# Editing a minibinder against L-2-amino-thiazoline-4-carboxylic acid hydrolase

The target is L-2-amino-thiazoline-4-carboxylic acid hydrolase from Candidatus Thorarchaeota.

Target sequence: MTENQHYPLEEWLESFYQSEKRHLMEKATILYALEKNFGVGVREIVREERAKSVHSQWIAIAKQTAGTSIKDLIETLWAPLQQKGILRYEVIETKEEKTCLKVTSCLFARLAEELNIPSDWGYDLYCSDDEHMVRGFNQRMKFSRSKTLMEGHDCCDHCYHMT

Starting binder: FFFKQLVKIIIRLIKRLVKKLKDDDDDDNRKKAPILKKFLIFIAKNFGPDDDDIDDYEEIIKIIDDIYKRKR

Predicted starting complex, target first:
């Protein structure tokens, strides 16, 4: 039995949060300055580059998983984040080829609120990734969402279905 | 997974902005290249390049140098 095995999840989560807070604050400052100097096209470029990067990353992840079902996505992405305390979700619908879940707390939405990040920037830096993760993980899986905590709603309403 | 990519996204953003400045024949846009170099230096000092980023840094610097060497 070692301190590494007993390392509290809350202590790790606090360290993670402070690290992410510092990084987001510094990067947001850079992005705001670039947008001020170069105009509104900066945000479109950010969205495009982020889509490419996340999609490529999740193609690679899919090659390392045993399968790419909706259950596999939840076990690969959502369950570990909840276990770490980064977010909390509830599965609210399970059908043969469709699963919906409801994210009721999210550390990144909390972080953006604490740092006064505008909700549209917070969405583009974090929430926009989700559709590109799904597309990279399985091209037959479709993702839909109409609410996010980042935008001030009471939850994120994620639905996945197979085509 | 996705938390470490934001610095890389900013570097890629700077690269695309520098390429736009290179393609623009406007003298006023040439004055913006030092601004992008300043941001790149700030990123390098505060985040440090990893192996994946070195090629992007080198390409950006080369394009900025080409902008300054361009004849009118």
């Amino acid at each position: 039995m070692t301190e590494n095995q007993h390392y509290p999840l809350e202590e790790w989560l606090e360290s993670f949060y402070q690290s992410e807070k510092r990084h987001l604050m510094e990067k947001a400052t850079i992005l705001y300055a670039l947008e001020k100097n170069f105009g509104v096209g900066v945000r479109e470029i950010v969205r495009e580059e982020r889509a490419k990067s996340v999609h490529s990353q999740w193609i690679a992840i899919a090659k390392q998983t045993a399968g790419t079902s909706i259950k596999d996505l939840i076990e690969t992405l959502w369950a570990p984040l909840q276990q770490k305390g980064i977010l909390r979700y509830e599965v609210i619908e399970t059908k043969e080829e469709k699963t919906c879940l409801k994210v009721t707390s999210c550390l990144f939405a909390r972080l953006a609120e604490e740092l006064n990040i505008p909700s549209d920037w917070g969405y583009d830096l974090y929430c926009s990734d989700d559709e590109h993760m799904v597309r990279g993980f399985n091209q037959r899986m479709k993702f839909s969402r109409s609410k996010t905590l980042m935008e001030g709603h009471d939850c994120c309403d994620h639905c996945y279905h197979m085509t | 997974f996705f938390f470490k990519q934001l610095v890389k996204i900013i570097i890629r953003l700077i690269k695309r902005l520098v390429k736009k400045l290179k393609d623009d024949d406007d003298d006023d846009n040439r004055k913006k290249a030092p601004i992008l170099k300043k941001f790149l230096i700030f990123i390098a000092k505060n985040f440090g390049p990893d192996d994946d980023d070195i090629d992007d840094y080198e390409e950006i610097i080369k394009i900025i140098d080409d902008i300054y060497k361009r004849k009118r």

All structures and binding effects here come from computation, not measurement.

## Design 1: F1Q, I9F, L13T, R16W

In the starting binder, loop residue F1 touches target W58. Along helix 1, I9 meets target V46, E49 and R50, L13 sits against target L34, V42 and I45, and R16 forms salt bridges with target E48 and E49.

These edits appear to impair binding, so the start remains the incumbent. No reliable pose emerges to explain why.

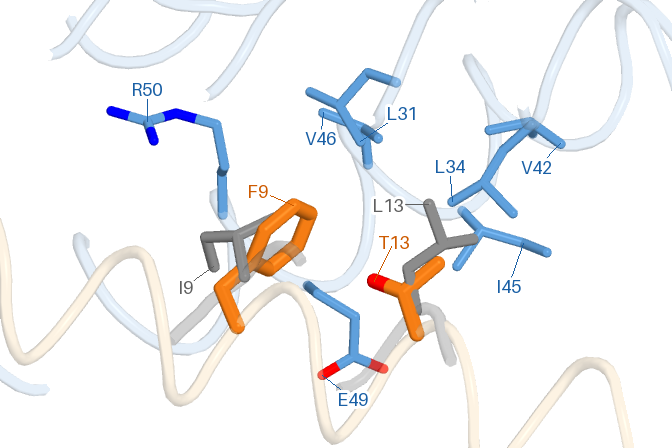
I9F and L13T near target L34, V46 and R50, with old side chains gray, new ones orange and target residues blue. In every panel, a dashed line is a polar contact in that particular model; the description keeps to bonds found in a majority of the models.

## Design 2: F2M, I9Y, K32W, L36M

Besides I9, this design changes F2, which touches target F108 and M133, and helix 2's K32 and L36, which both lean on target F38.

Binding drops, per the model, and the incumbent stays. The variant's placement is uncertain, and no single edit can be blamed.

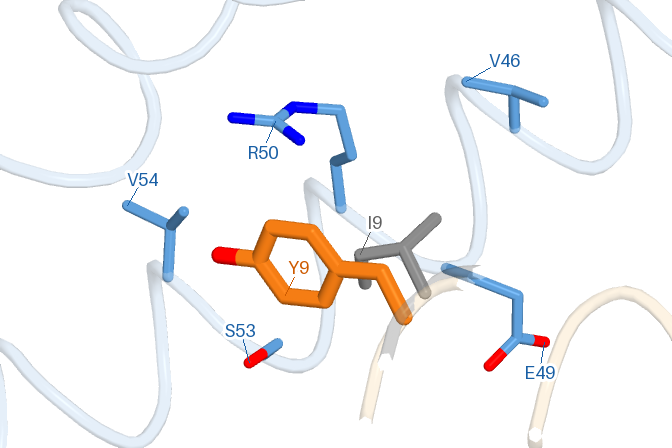
I9Y beside target V46, E49 and R50.

## Design 3: L6E

Helix 1's L6 rests against target K27. Between L6E and the incumbent, the predicted advantage goes to the variant by a wide margin, and L6E carries forward.

E6 forms salt bridges with target K27 and R50. A carboxylate likely suits these positive neighbors much better than leucine does, even though binder F1, F2 and V7 each lose contact with part of the target.

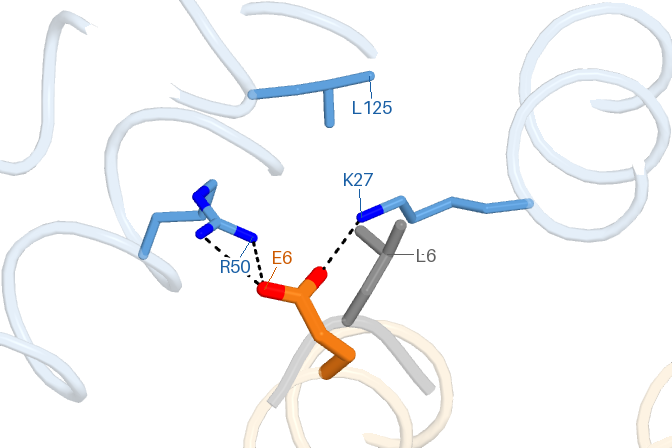
L6E with target K27, R50 and L125.

## Design 4: L13F, L17V, K20Q, F39L

On helix 1, L13 and L17 share target L34 and V42, while K20 grazes target I45. Helix 2's F39 covers target I30, A33 and L34.

The set appears to impair binding severely and is discarded. Without a dependable pose, the cause stays open.

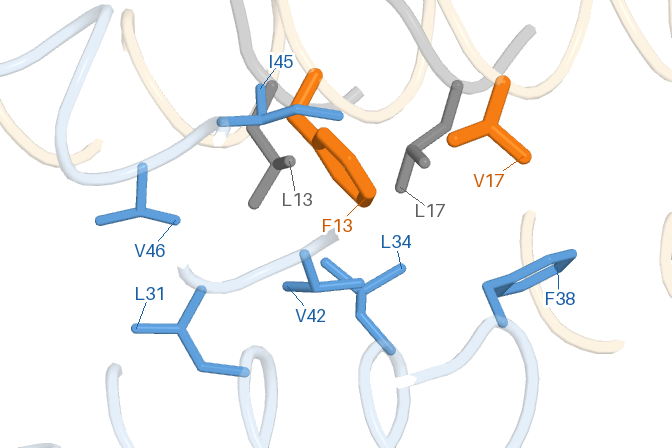
L13F and L17V among target L34, F38, V42 and I45.

## Design 5: L13F

Here only L13 changes, in its niche among target L34, V42 and I45. Modelled binding falls sharply, so leucine stays.

There is no trustworthy pose, but a rigid ring may be too bulky here. This edit alone could account for design 4.

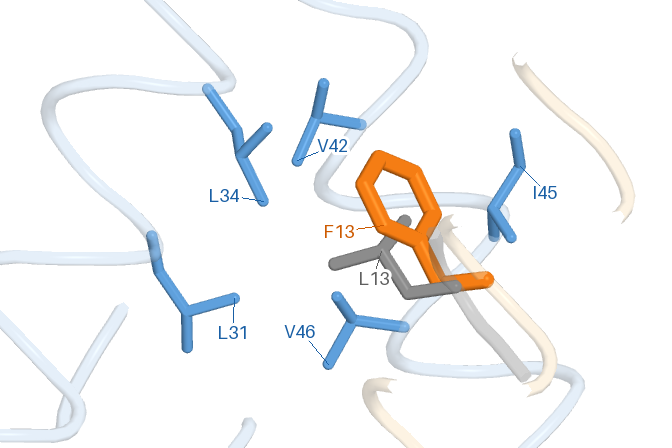
L13F facing target L34, V42 and I45.

## Design 6: F3Y, F39I

Helix 1's F3 touches target H23, and binder F39 lies across target I30, A33 and L34. Against the incumbent, predicted binding is roughly a tie, and neither edit is adopted.

Y3 still touches target H23, with no new partner for its hydroxyl. I39 keeps target I30 and L34, suggesting that a ring is optional there.

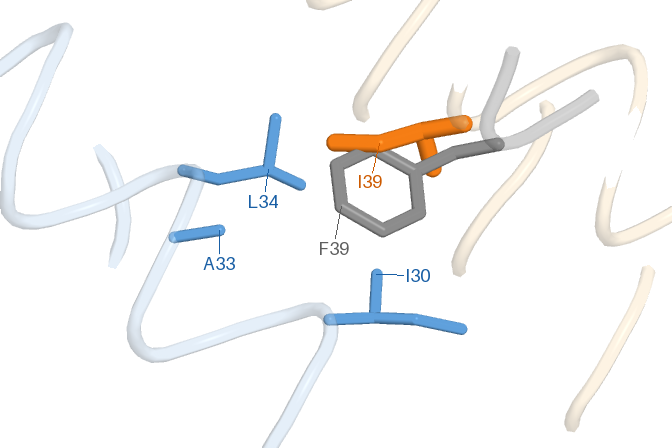
F39I against target I30, A33 and L34.

## Design 7: L21A, K32Y, I43V, F47L

Binder L21 and K32 contact target F38, and K32 also hydrogen-bonds to target N37's backbone. Helix 2's I43 brushes target I30, as loop residue F47 does target E26.

The edits appear to weaken binding and are dropped. Y32 keeps target F38 but loses the hydrogen bond, while A21, V43 and L47 make no lasting contact. The smaller side chains probably fall short of the surface.

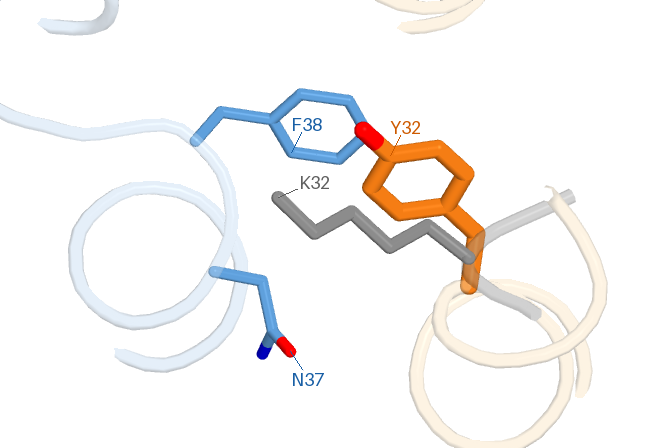
K32Y beside target N37 and F38.

## Design 8: E6D, L17E, K32R, F39W

Binder E6 pairs with target K27 and R50, and K32 meets target N37 and F38. Binder L17 and F39 both touch target L34.

With these edits, binding drops steeply, per the model, and the incumbent stands. The pose is unresolved, though placing E17's charge against a hydrophobic patch is a plausible cost.

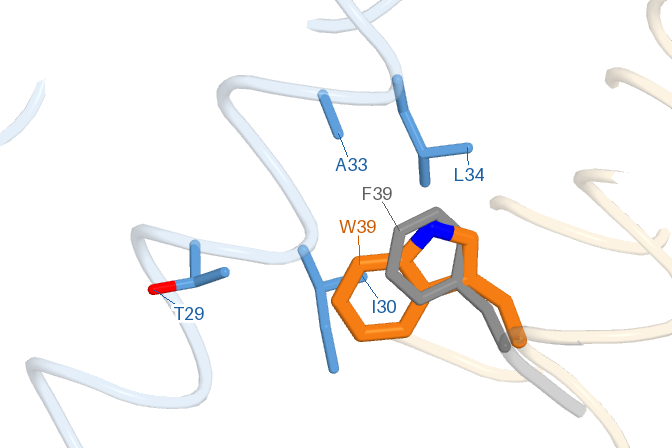
F39W, overlaid on the earlier design's pose, near target T29, I30, A33 and L34.

## Design 9: F1S, F39I, I43Y, K69Y

Binder F1 and helix 3's K69 have no stable target contact. Binder F39 covers target I30, A33 and L34, while I43 only skims that I30.

Compared with the incumbent, the variant has the predicted advantage, and all four edits carry forward. Y43 settles onto target I30, I39 holds target I30 and L34, and S1 and Y69 stay unengaged. Tyrosine's longer reach may help, but its effect isn't isolated.

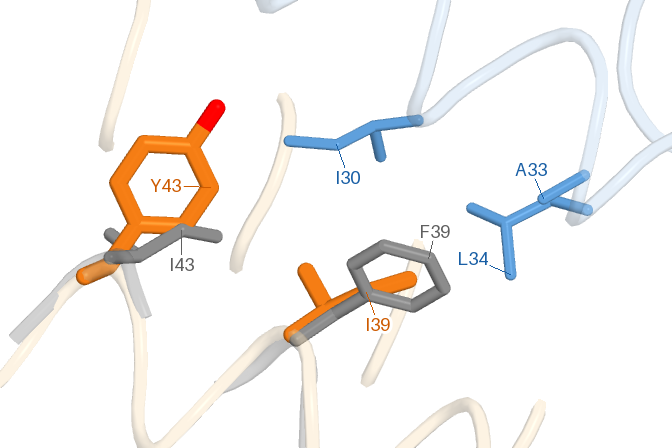
F39I and I43Y over target I30, A33 and L34.

## Design 10: F3Y, D55K

Binder F3 rests on target H23, while helix 3's D55 has no steady target partner. The pair appears to improve binding and joins the incumbent.

Y3 and Y43 now both hydrogen-bond to target E26. F3Y made no such bond in design 6, so its value may depend on context, perhaps on Y43. K55 makes no lasting contact, but the charge reversal could also contribute.

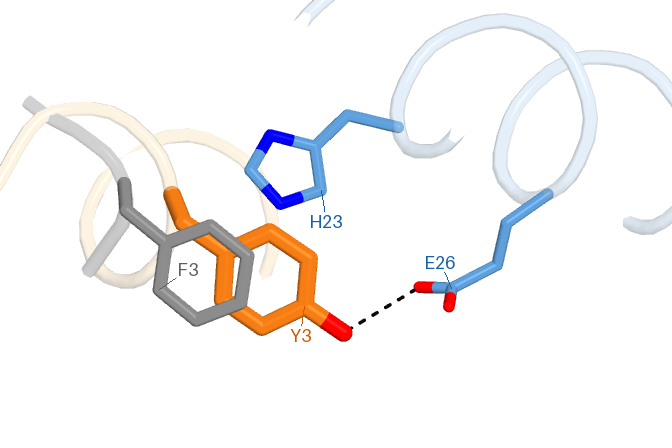
F3Y with target H23 and E26.

## Design 11: L13I, L36I

Binder L13 nestles among target L34, V42 and I45, and L36 touches target F38. With both changed to isoleucine, computed binding plunges, so the leucines stay.

I13 trades target L34 and V42 for V46 and E49, while I36 still meets target F38. Branching nearer the backbone may spoil the fit at either site.

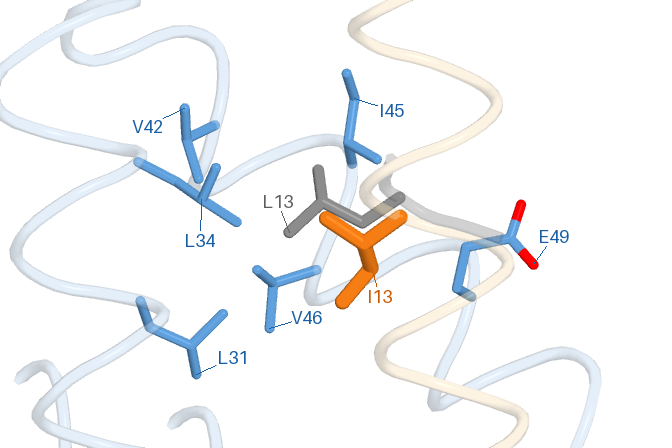
L13I amid target L34, V42, I45, V46 and E49.

## Design 12: Y3R, E6D, I9V, L13A

Along helix 1, Y3 bonds to target E26, E6 bridges target K27 and R50, I9 touches target R50 and S53, and L13 fills its hydrophobic niche.

The predicted comparison strongly favors the incumbent, which stays. R3 forms a salt bridge with target E26 and D6 keeps both charged partners, but A13 hardly reaches the target. Charge pairing apparently cannot make up for the lost packing.

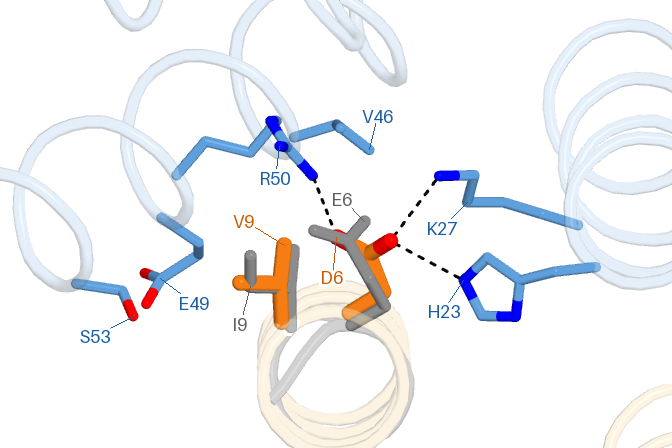
E6D and I9V near target H23, K27, E49 and R50.

## Design 13: L36I

Binder L36, against target F38, now changes alone. L36I appears to impair binding greatly and is rejected.

I36 still touches target F38, but binder Y3 loses target E26 and I14 loses target L34. The new shape may shift how the whole binder sits. This also means design 11's result cannot be pinned on L13I.

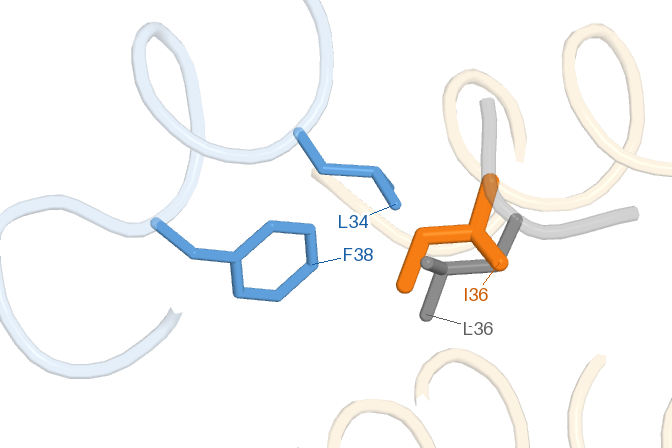
L36I next to target L34 and F38.

## Design 14: Y3R, R16Y, I39Y, F42H

Binder Y3 and helix 2's F42 contact target E26, R16 pairs with target E48 and E49, and I39 sits on target I30 and L34.

Binding declines in the model, leaving the incumbent in place. R3 pairs with target E20, H42 hydrogen-bonds to target E26, and Y39 adds target A33. Y16 loses the salt bridges, which may help outweigh those gains.

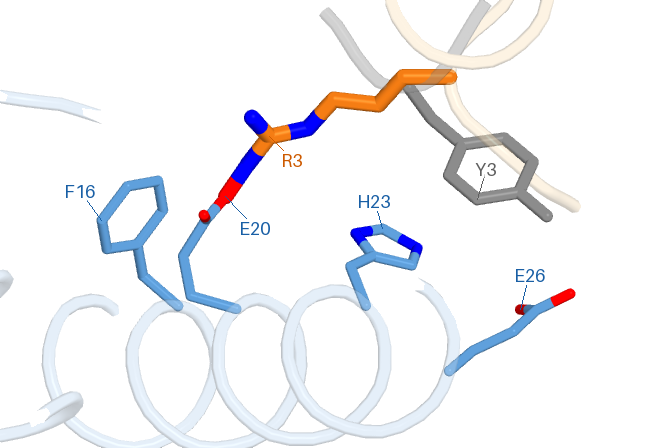
Y3R among target E20, H23 and E26.

## Design 15: Y3T, R16V, I39M, Y43N

Binder Y3 and Y43 hydrogen-bond to target E26, R16 bridges target E48 and E49, and I39 touches target I30 and L34.

The incumbent has the predicted advantage and is kept. M39 preserves the hydrophobic contacts, but T3 and N43 don't bond to target E26, and V16 retains only target I45. Those lost polar interactions are a likely cause.

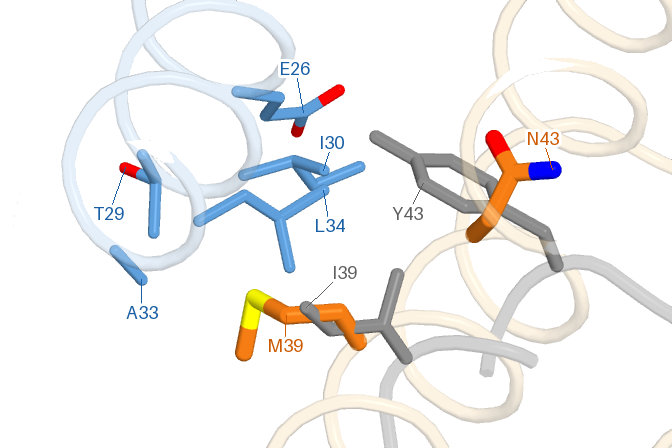
I39M and Y43N by target E26, I30, A33 and L34.

## Design 16: L13A, I35V, Y43L, I63L

Binder L13 contacts target L34, V42 and I45, helix 2's I35 grazes target N37, and Y43 engages target E26 and I30. Helix 3's I63 has no steady target contact.

These edits appear to impair binding and are not kept. V35 rests on target N37, but A13 makes only glancing contact and L43 loses target E26. Either loss could matter.

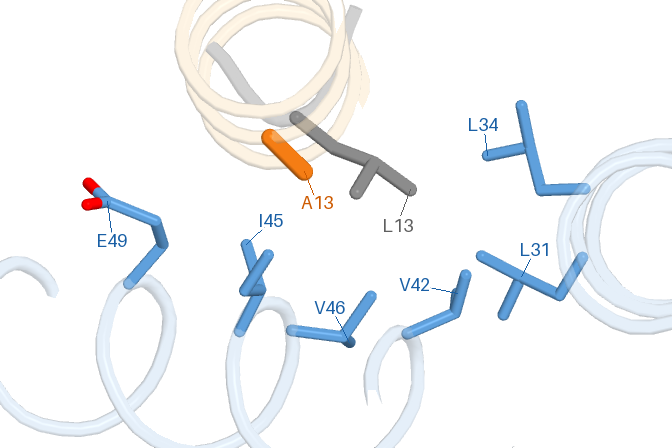
L13A opposite target L34, V42, I45 and V46.

## What this target wants

The best design overall is design 10, predicted to bind far better than the start, with a confidently modelled interface. It carries F1S, F3Y, L6E, F39I, I43Y, D55K and K69Y.

Final binder: SFYKQEVKIIIRLIKRLVKKLKDDDDDDNRKKAPILKKILIFYAKNFGPDDDDIKDYEEIIKIIDDIYYRKR

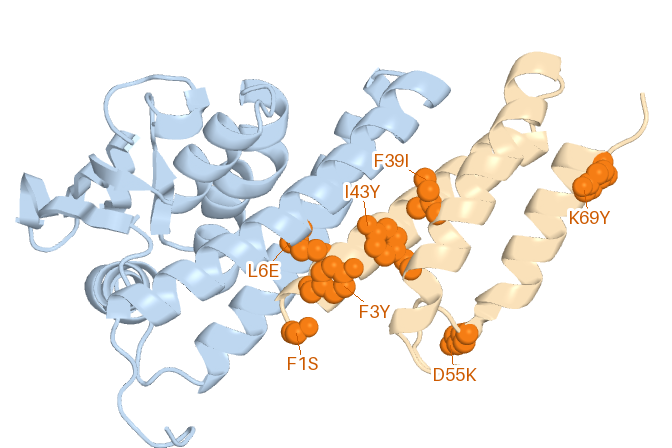
The final complex, with the target pale blue, the binder pale orange and side chains that differ from the start as orange spheres.

The predictions favor hydrophobic packing from helices 1 and 2, bordered by matched polar groups. The clearest gain is glutamate at binder position 6, facing target K27 and R50. Grouped edits also support arginine at 16 for target E48 and E49, tyrosines at 3 and 43 for target E26, and lysine at 32 for target N37's backbone.

Against the target's L34, F38, V42 and I45 patch, the predictions favor leucine at binder positions 13 and 36 and, less certainly, at 17 and 21. Position 39 seems to accept isoleucine or phenylalanine over target I30 and L34.

The clearest things to avoid are phenylalanine at 13 and isoleucine at 36, since each alone sharply lowers predicted binding. Designs that shrink L13, put a charge at 17 or remove R16's salt bridges also fare worse in the predictions, though always alongside other edits.